The starting design was a 94-residue minibinder of four helices, modelled against a UrcA family protein from Qipengyuania. It lay with its fourth helix along the target, while its second and third helices met a loop and an adjoining helix.

Target sequence: MRTRTIALPILSAIGLLGITAPATAQEPDIVVTAPSNLPPGTDPVSKVVAIADLDLSSEQGEAEMKKRVEAAIKQICWSHPKPARWQVKDSEECDAFAREGVQPQMDAALARAKGS

Starting binder: GKEELLAELDKVGKAMLEFAGEVEKMSPEERKASWDDFVKNPGKPGNKHDALQRAQNKILDKLQEEYADEWKSPELQRVKNEAIYIQRLIAQLF

Backbone model:
Amino acid sequence: MRTRTIALPILSAIGLLGITAPATAQEPDIVVTAPSNLPPGTDPVSKVVAIADLDLSSEQGEAEMKKRVEAAIKQICWSHPKPARWQVKDSEECDAFAREGVQPQMDAALARAKGS
Amino acid sequence: GKEELLAELDKVGKAMLEFAGEVEKMSPEERKASWDDFVKNPGKPGNKHDALQRAQNKILDKLQEEYADEWKSPELQRVKNEAIYIQRLIAQLF
């Protein structure tokens, strides 16, 4: 039975990187996080979106940040071009969860660019 | 039967985790080419990522079809969730 519940991946990037180091992030990356439907102790899948190269005070920089975030959400939640039918609801839930999680991060990044 | 499908699913899941290890060893150029192939060229011979994910999806399709009355059970939902987790783990490496 353990073989069915142990889909523990090669997780070097996921398990530890999900705990960000707050002291170093004057220009923190955006972290897109998928929901976890597995038992407690399984690290959620996440994707880091780099934004340090963008001028977030400009319309073009803000648009590029949003585009990169959208691409990361699609990559994590909708990776295959033809999702299986049983998969569609899980992808929709992933998409909604990820958008909710990135919104305050994007808001903070824009606020820093405009007020700092 | 159900146990045979679950054993096949476990086997495919292990192969997918092995592929994740291969992705981690790819150069940036190889990784980009692999991802582009996955997204743009489903069914193409040599598209290992697509072949593995299709194999996993086919097994889950059979479980849903042949064991529809059990599909919402905690057992089959857990197995589905594990498959989705593996797919997302691989995707985030790209």

All structures and all gains or losses in binding were computed, and none was checked by measurement.

Binder N57, L60, D61, Q64, W71, K80 and I84 surrounded target W86, and K80 also formed a salt bridge with target D90. Binder W35, F38 and Q53 covered target Q75, S79 and H80, while binder Y85 and R88 met the region around target V45. Each mutant was built on the best design so far, called the reference, and compared with it. All swaps were in the binder.

Upon the swaps L60R and W71Y, the complex was predicted to form far less readily. Both original side chains had packed against target W86. R60 kept that contact and added a salt bridge to target D90, but Y71 made no steady contact. The pose shifted, and binder K80 and I84 also left the tryptophan. The new charge pair apparently could not make up for the disturbed packing.

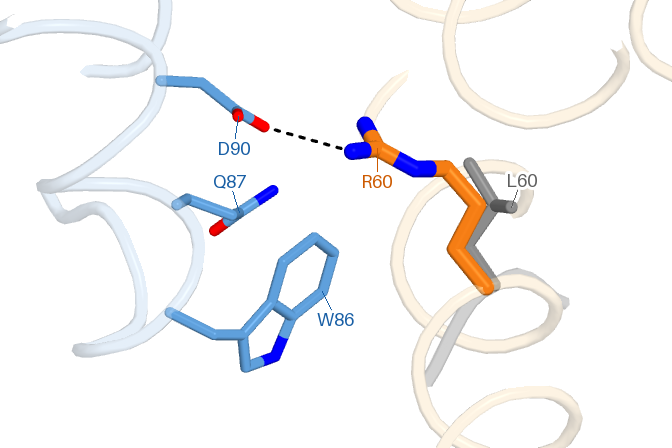
L60R near target W86, Q87 and D90, with the old side chain in gray, the new one in orange and target residues in blue. In every panel, a dashed line is a polar contact in that particular model; some don't hold up in repeat predictions, and the text doesn't count them.

The N81Y and Y85F mutant was expected to bind about as tightly as the reference, which was retained. In helix 4, Y81 rested on target N37 as the asparagine had. F85 kept target L38 but lost target T42, V45 and the hydrogen bond to the target D43 backbone. In the shifted pose, binder D61 bonded to the backbone of target R85 and W86, which may have offset those losses.

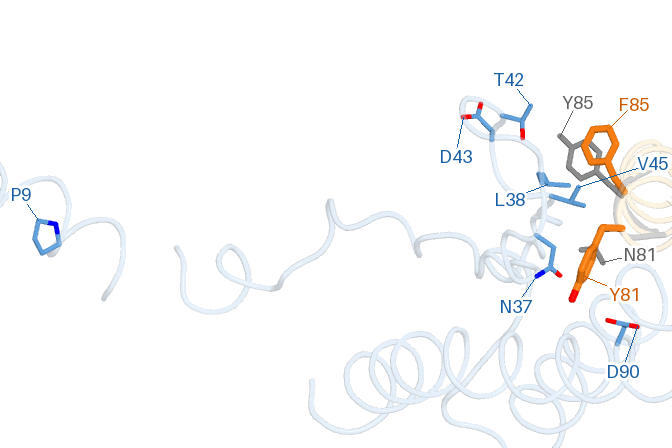
Y85F and N81Y with target N37, L38, T42, D43 and V45.

The pair L6Q and Q87M was computed to underperform the reference. Position 6, in helix 1, had no steady target contact in either form. Binder Q87 had hydrogen-bonded to target Q87, whereas methionine only grazed that residue and target S79, and the pose moved. Losing the polar amide was a plausible cause, although L6Q could have affected the binder's fold.

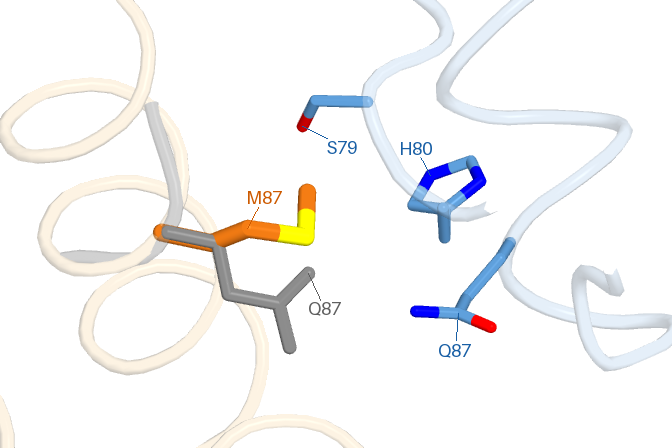
Q87M beside target S79, H80 and Q87.

With F38Q and K80H, complex formation was predicted to be much less favorable. F38, in helix 2, had lain against target S79 and H80, and glutamine replaced this packing with a hydrogen bond to the S79 backbone. The new binder histidine still touched target W86 but made a hydrogen bond to target D90 in place of the salt bridge. Binder W71 also lost target W86. Polar bonds seemed a poor exchange for an aromatic face and a charge pair.

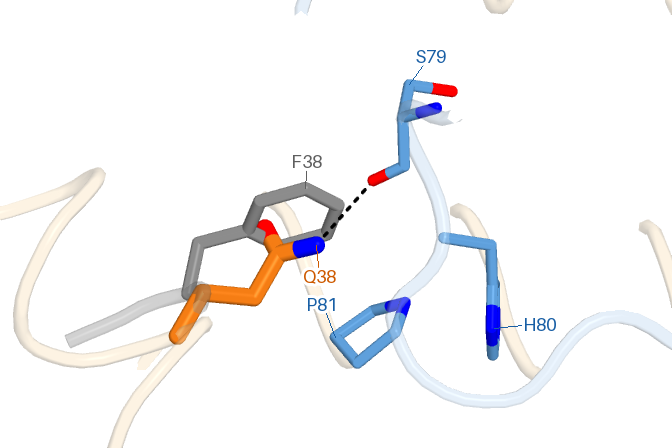
F38Q beside target S79, H80 and P81.

The K58R and L89F mutant was predicted to bind more tightly and became the reference. Position 58, in helix 3, made no steady target contact before or after. L89 had packed on target L11 and V45, whereas F89 only brushed V45. Binder N57 gained a backbone hydrogen bond to target W86, but the contacts at the swapped positions did not explain the improvement.

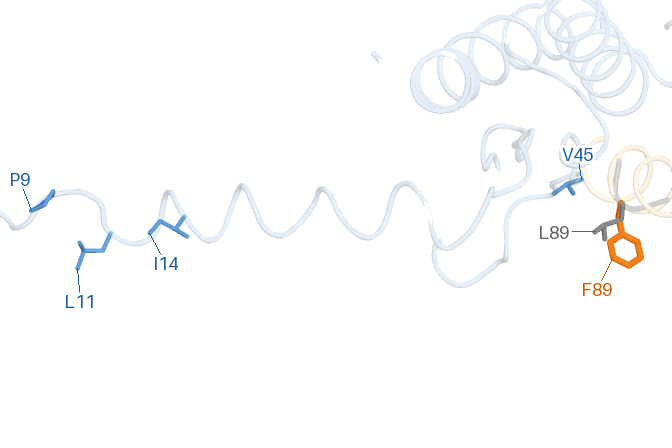
L89F with target P9, L11, I14 and V45.

Together, P42T and K80N fell far short of the reference in the prediction, and no reliable pose emerged. P42, in a binder loop, had only skimmed target K82, while binder K80 had packed on target W86 and paired with target D90. A short, neutral asparagine would struggle to do both, consistent with the earlier histidine mutant. Removing the proline may also have loosened the loop.

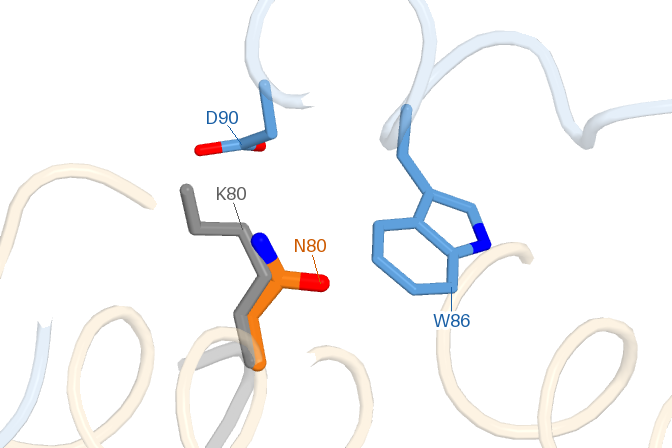
K80N laid onto the reference pose, with target W86 and D90.

After N57Q and Y85S, the modelled complex formed much less readily. The longer Q57 kept contact with target A84 and Q87 and reached the target K82 backbone, but lost the backbone hydrogen bond to target W86. S85 barely reached target L38 and V45 and no longer bonded to target D43. Serine was probably too small to cover this loop surface, though the two effects could not be separated.

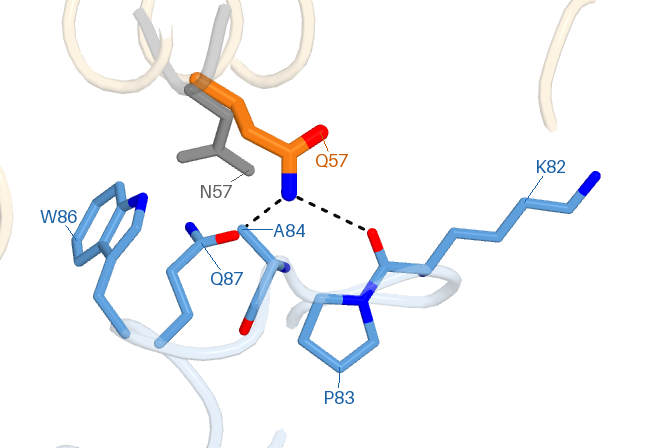
N57Q among target K82, P83, A84, W86 and Q87.

The L60Y and R88N mutant was expected to bind far more weakly, and its placement on the target was uncertain. L60 had bordered target W86. R88 had stretched across target V45, I76 and C94 and hydrogen-bonded to the target D90 backbone. Asparagine presumably lacked the reach for this, and tyrosine may have crowded the tryptophan.

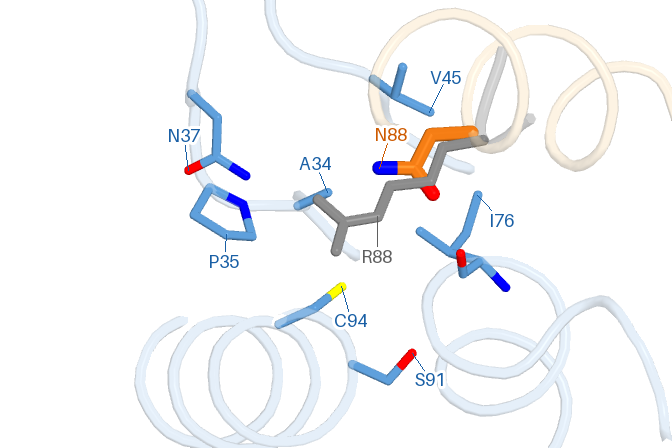
R88N laid onto the reference pose, with target V45, I76, S91 and C94.

The combination of Q87L and F94D was computed to perform far below the reference. L87 packed on target H80 but gave up the hydrogen bond to target Q87. At the binder's C terminus, D94 bonded to target Q75, which the phenylalanine had only grazed. Binder W35, F38 and D50 lost their respective contacts with target Q75, S79 and H80. As with methionine, a nonpolar side chain at position 87 appeared to be a poor substitute for the amide.

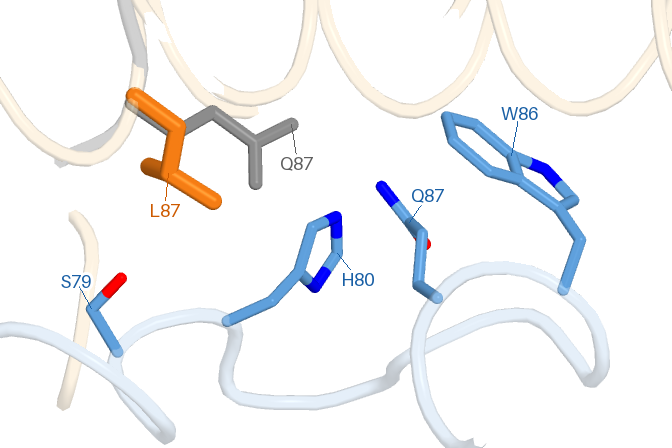
Q87L with target S79, H80, W86 and Q87.

Upon F38N and I84Y, the complex was predicted to form far less readily. F38 had covered target S79 and H80, and I84 had sat against target W86 and D90. Neither replacement kept a steady contact, and as the pose shifted, binder W35 came away from target Q75 and S79. Asparagine likely offered too little surface, while tyrosine may have been too bulky for the space beside the tryptophan.

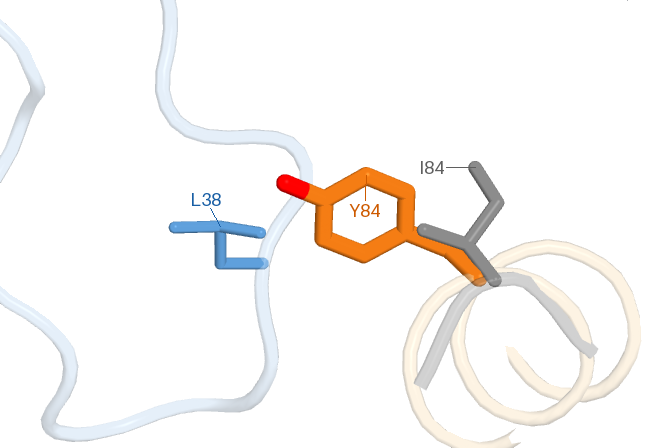
I84Y near target L38, with the old binder laid onto the new pose.

The D50H and F94S mutant was modelled as a looser binder than the reference. D50, in helix 3, had hydrogen-bonded to target H80, but H50 merely brushed target P81. Binder F38 also moved from target S79 and H80 to P81. Position 94 touched target K47 and Q75 only lightly in both forms, so the disruption around target H80 seemed the likelier cause.

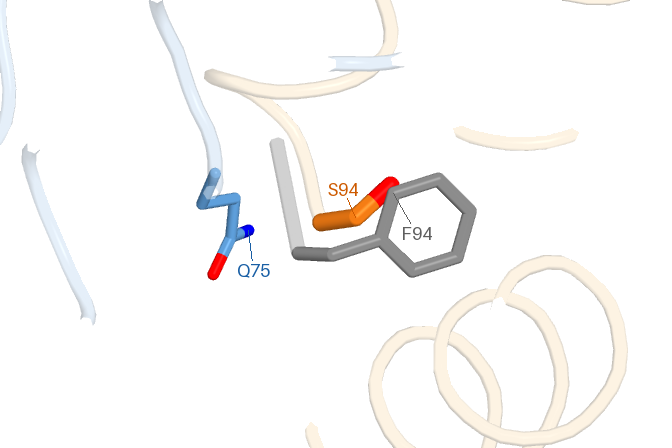
F94S beside target Q75.

The swaps R31K and Q53V were predicted to outperform the reference and were carried forward with K58R and L89F. Position 31, in helix 2, had no steady target contact with either side chain. In helix 3, V53 packed on target H80 as the glutamine had. A compact nonpolar group may have suited the histidine ring, but the contacts were unchanged and neither swap was tested alone.

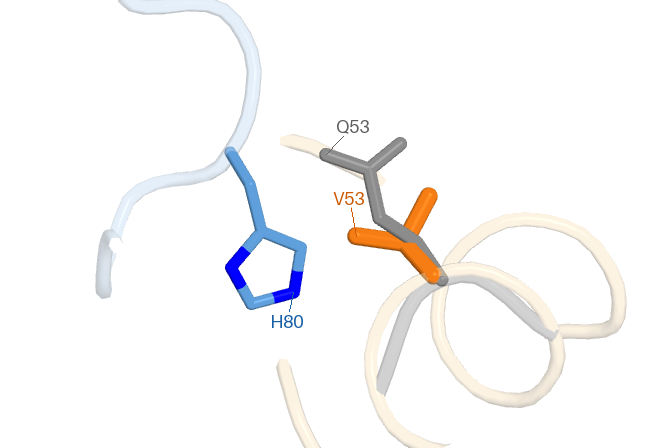
Q53V beside target H80, with the old binder laid onto the new pose.

With E82Y and I86F, the complex was expected to form about as readily, and the reference was kept. Both positions lay in helix 4. Y82 packed on target L38, which the glutamate had barely reached, while position 86 remained without a steady contact. Binder Q92 gained a hydrogen bond to the target S46 backbone. These peripheral additions brought no clear predicted benefit.

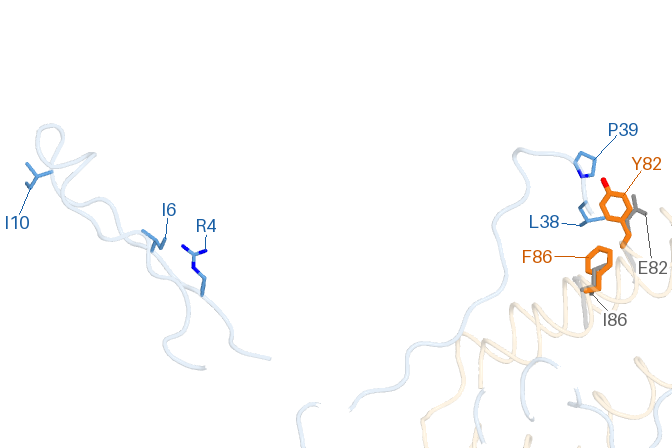
E82Y and I86F with target R4, I6, I10, L38 and P39.

The I84E and I86G mutant was predicted to bind much more weakly and gave no dependable pose. I84 had packed on target W86 and D90, so glutamate would put a negative charge beside an aspartate and remove nonpolar surface. I86 had made no steady target contact, but glycine there could have destabilized helix 4. Either effect might account for the result.

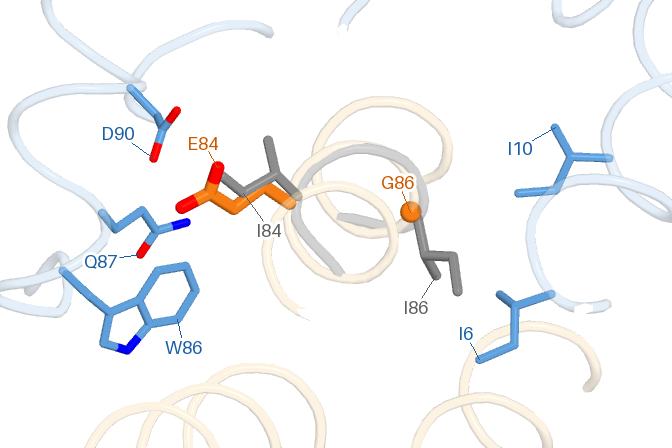
I84E and I86G laid onto the reference pose, with target W86, Q87 and D90.

In the computed comparison, V39I and N57D trailed the reference by a wide margin. Position 39, in helix 2, stayed at the fringe near target P81, and D57 packed on target A84 and W86 as the asparagine had. However, binder W35, P42 and D50 lost target S79, P81 and H80, respectively. The added charge or bulk may have unsettled the fit along this loop, though the swapped residues' own contacts gave little explanation.

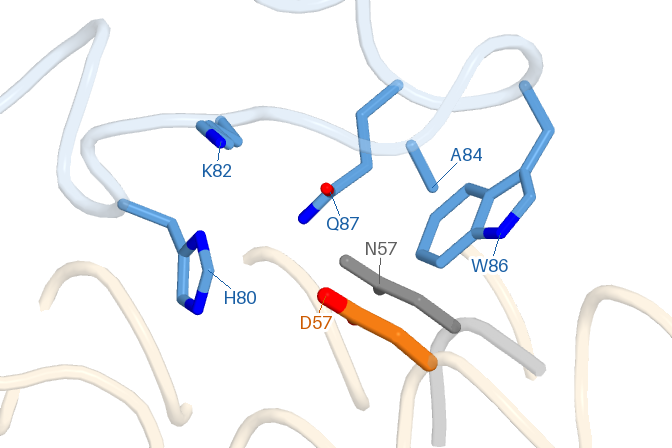
N57D among target H80, K82, A84, W86 and Q87.

Following L17F and Y85R, the complex was predicted to form less readily. Position 17, in helix 1, had no steady target contact before or after. Binder R85 preserved the packing on target L38 and T42 and the bond to the target D43 backbone, but lost target V45. Since the phenylalanine mutant had also lost V45 without an overall penalty, the missing ring, the added charge or an internal effect of L17F may have mattered more.

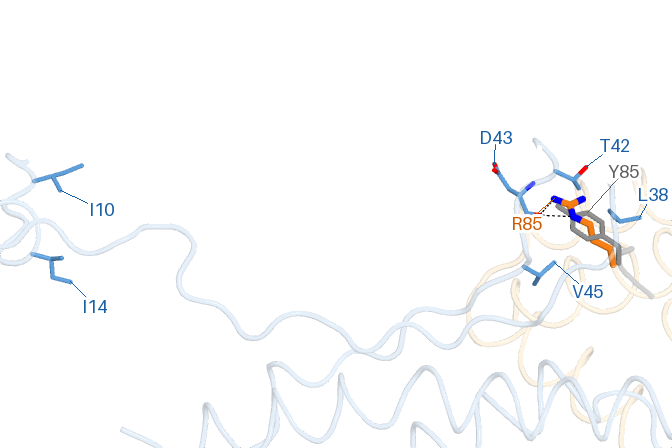
Y85R with target L38, T42, D43 and V45.

The R88H and F89Y mutant was expected to bind far more loosely than the reference. The binder adopted a different pose, in which neither new residue made steady contact. F89 had only skimmed target V45, whereas R88 had packed on target V45, I76 and C94 and bonded to the target D90 backbone. As in the asparagine mutant, losing the long arginine was the more plausible cause.

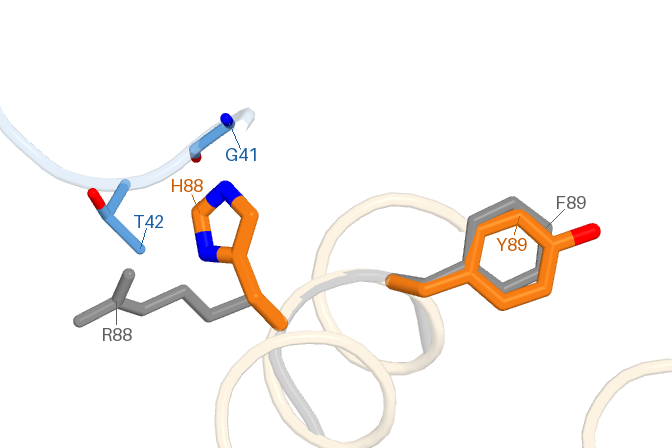
R88H and F89Y near target G41 and T42, with the old binder laid onto the new pose.

The best design overall carried R31K, Q53V, K58R and L89F. It was predicted to bind better than the starting design, and its interface was modelled with confidence.

Final binder: GKEELLAELDKVGKAMLEFAGEVEKMSPEEKKASWDDFVKNPGKPGNKHDALVRAQNRILDKLQEEYADEWKSPELQRVKNEAIYIQRFIAQLF

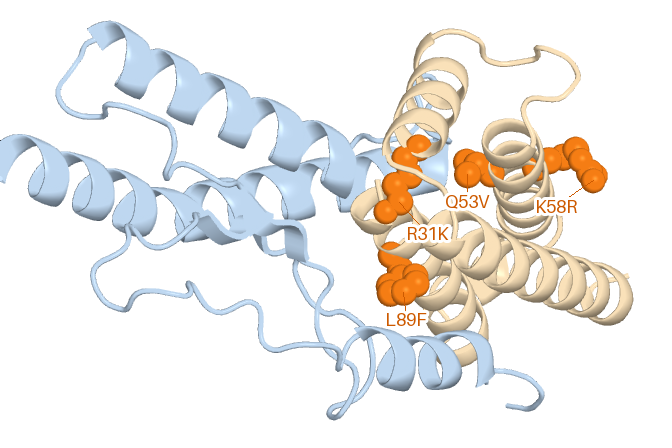
The final complex, with the target in pale blue, the binder in pale orange and side chains that differ from the start as orange spheres.

Because the swaps came in pairs, preferences at single positions remained inferences. The predictions favored a close-fitting enclosure for target W86, built from nonpolar binder L60, W71 and I84 and edged by neutral N57 and hydrogen-bonding D61. They also favored a long, positive K80 facing target D90, an amide at binder position 87 facing target Q87, and R88 spanning target V45, I76 and C94. Target Q75, S79 and H80 were best served by aromatic binder W35 and F38, with D50 as a hydrogen-bond partner and V53 as a compact packing group. At binder position 85, an aromatic ring against target L38 appeared more important than the hydroxyl.

The predictions disfavored shortening binder K80 or R88, making F38 polar or Q87 nonpolar, and adding bulk or charge at binder positions 57, 60 and 84. New contacts did not reliably help when established ones were lost, and the designs predicted to improve left the side chains around target W86 intact.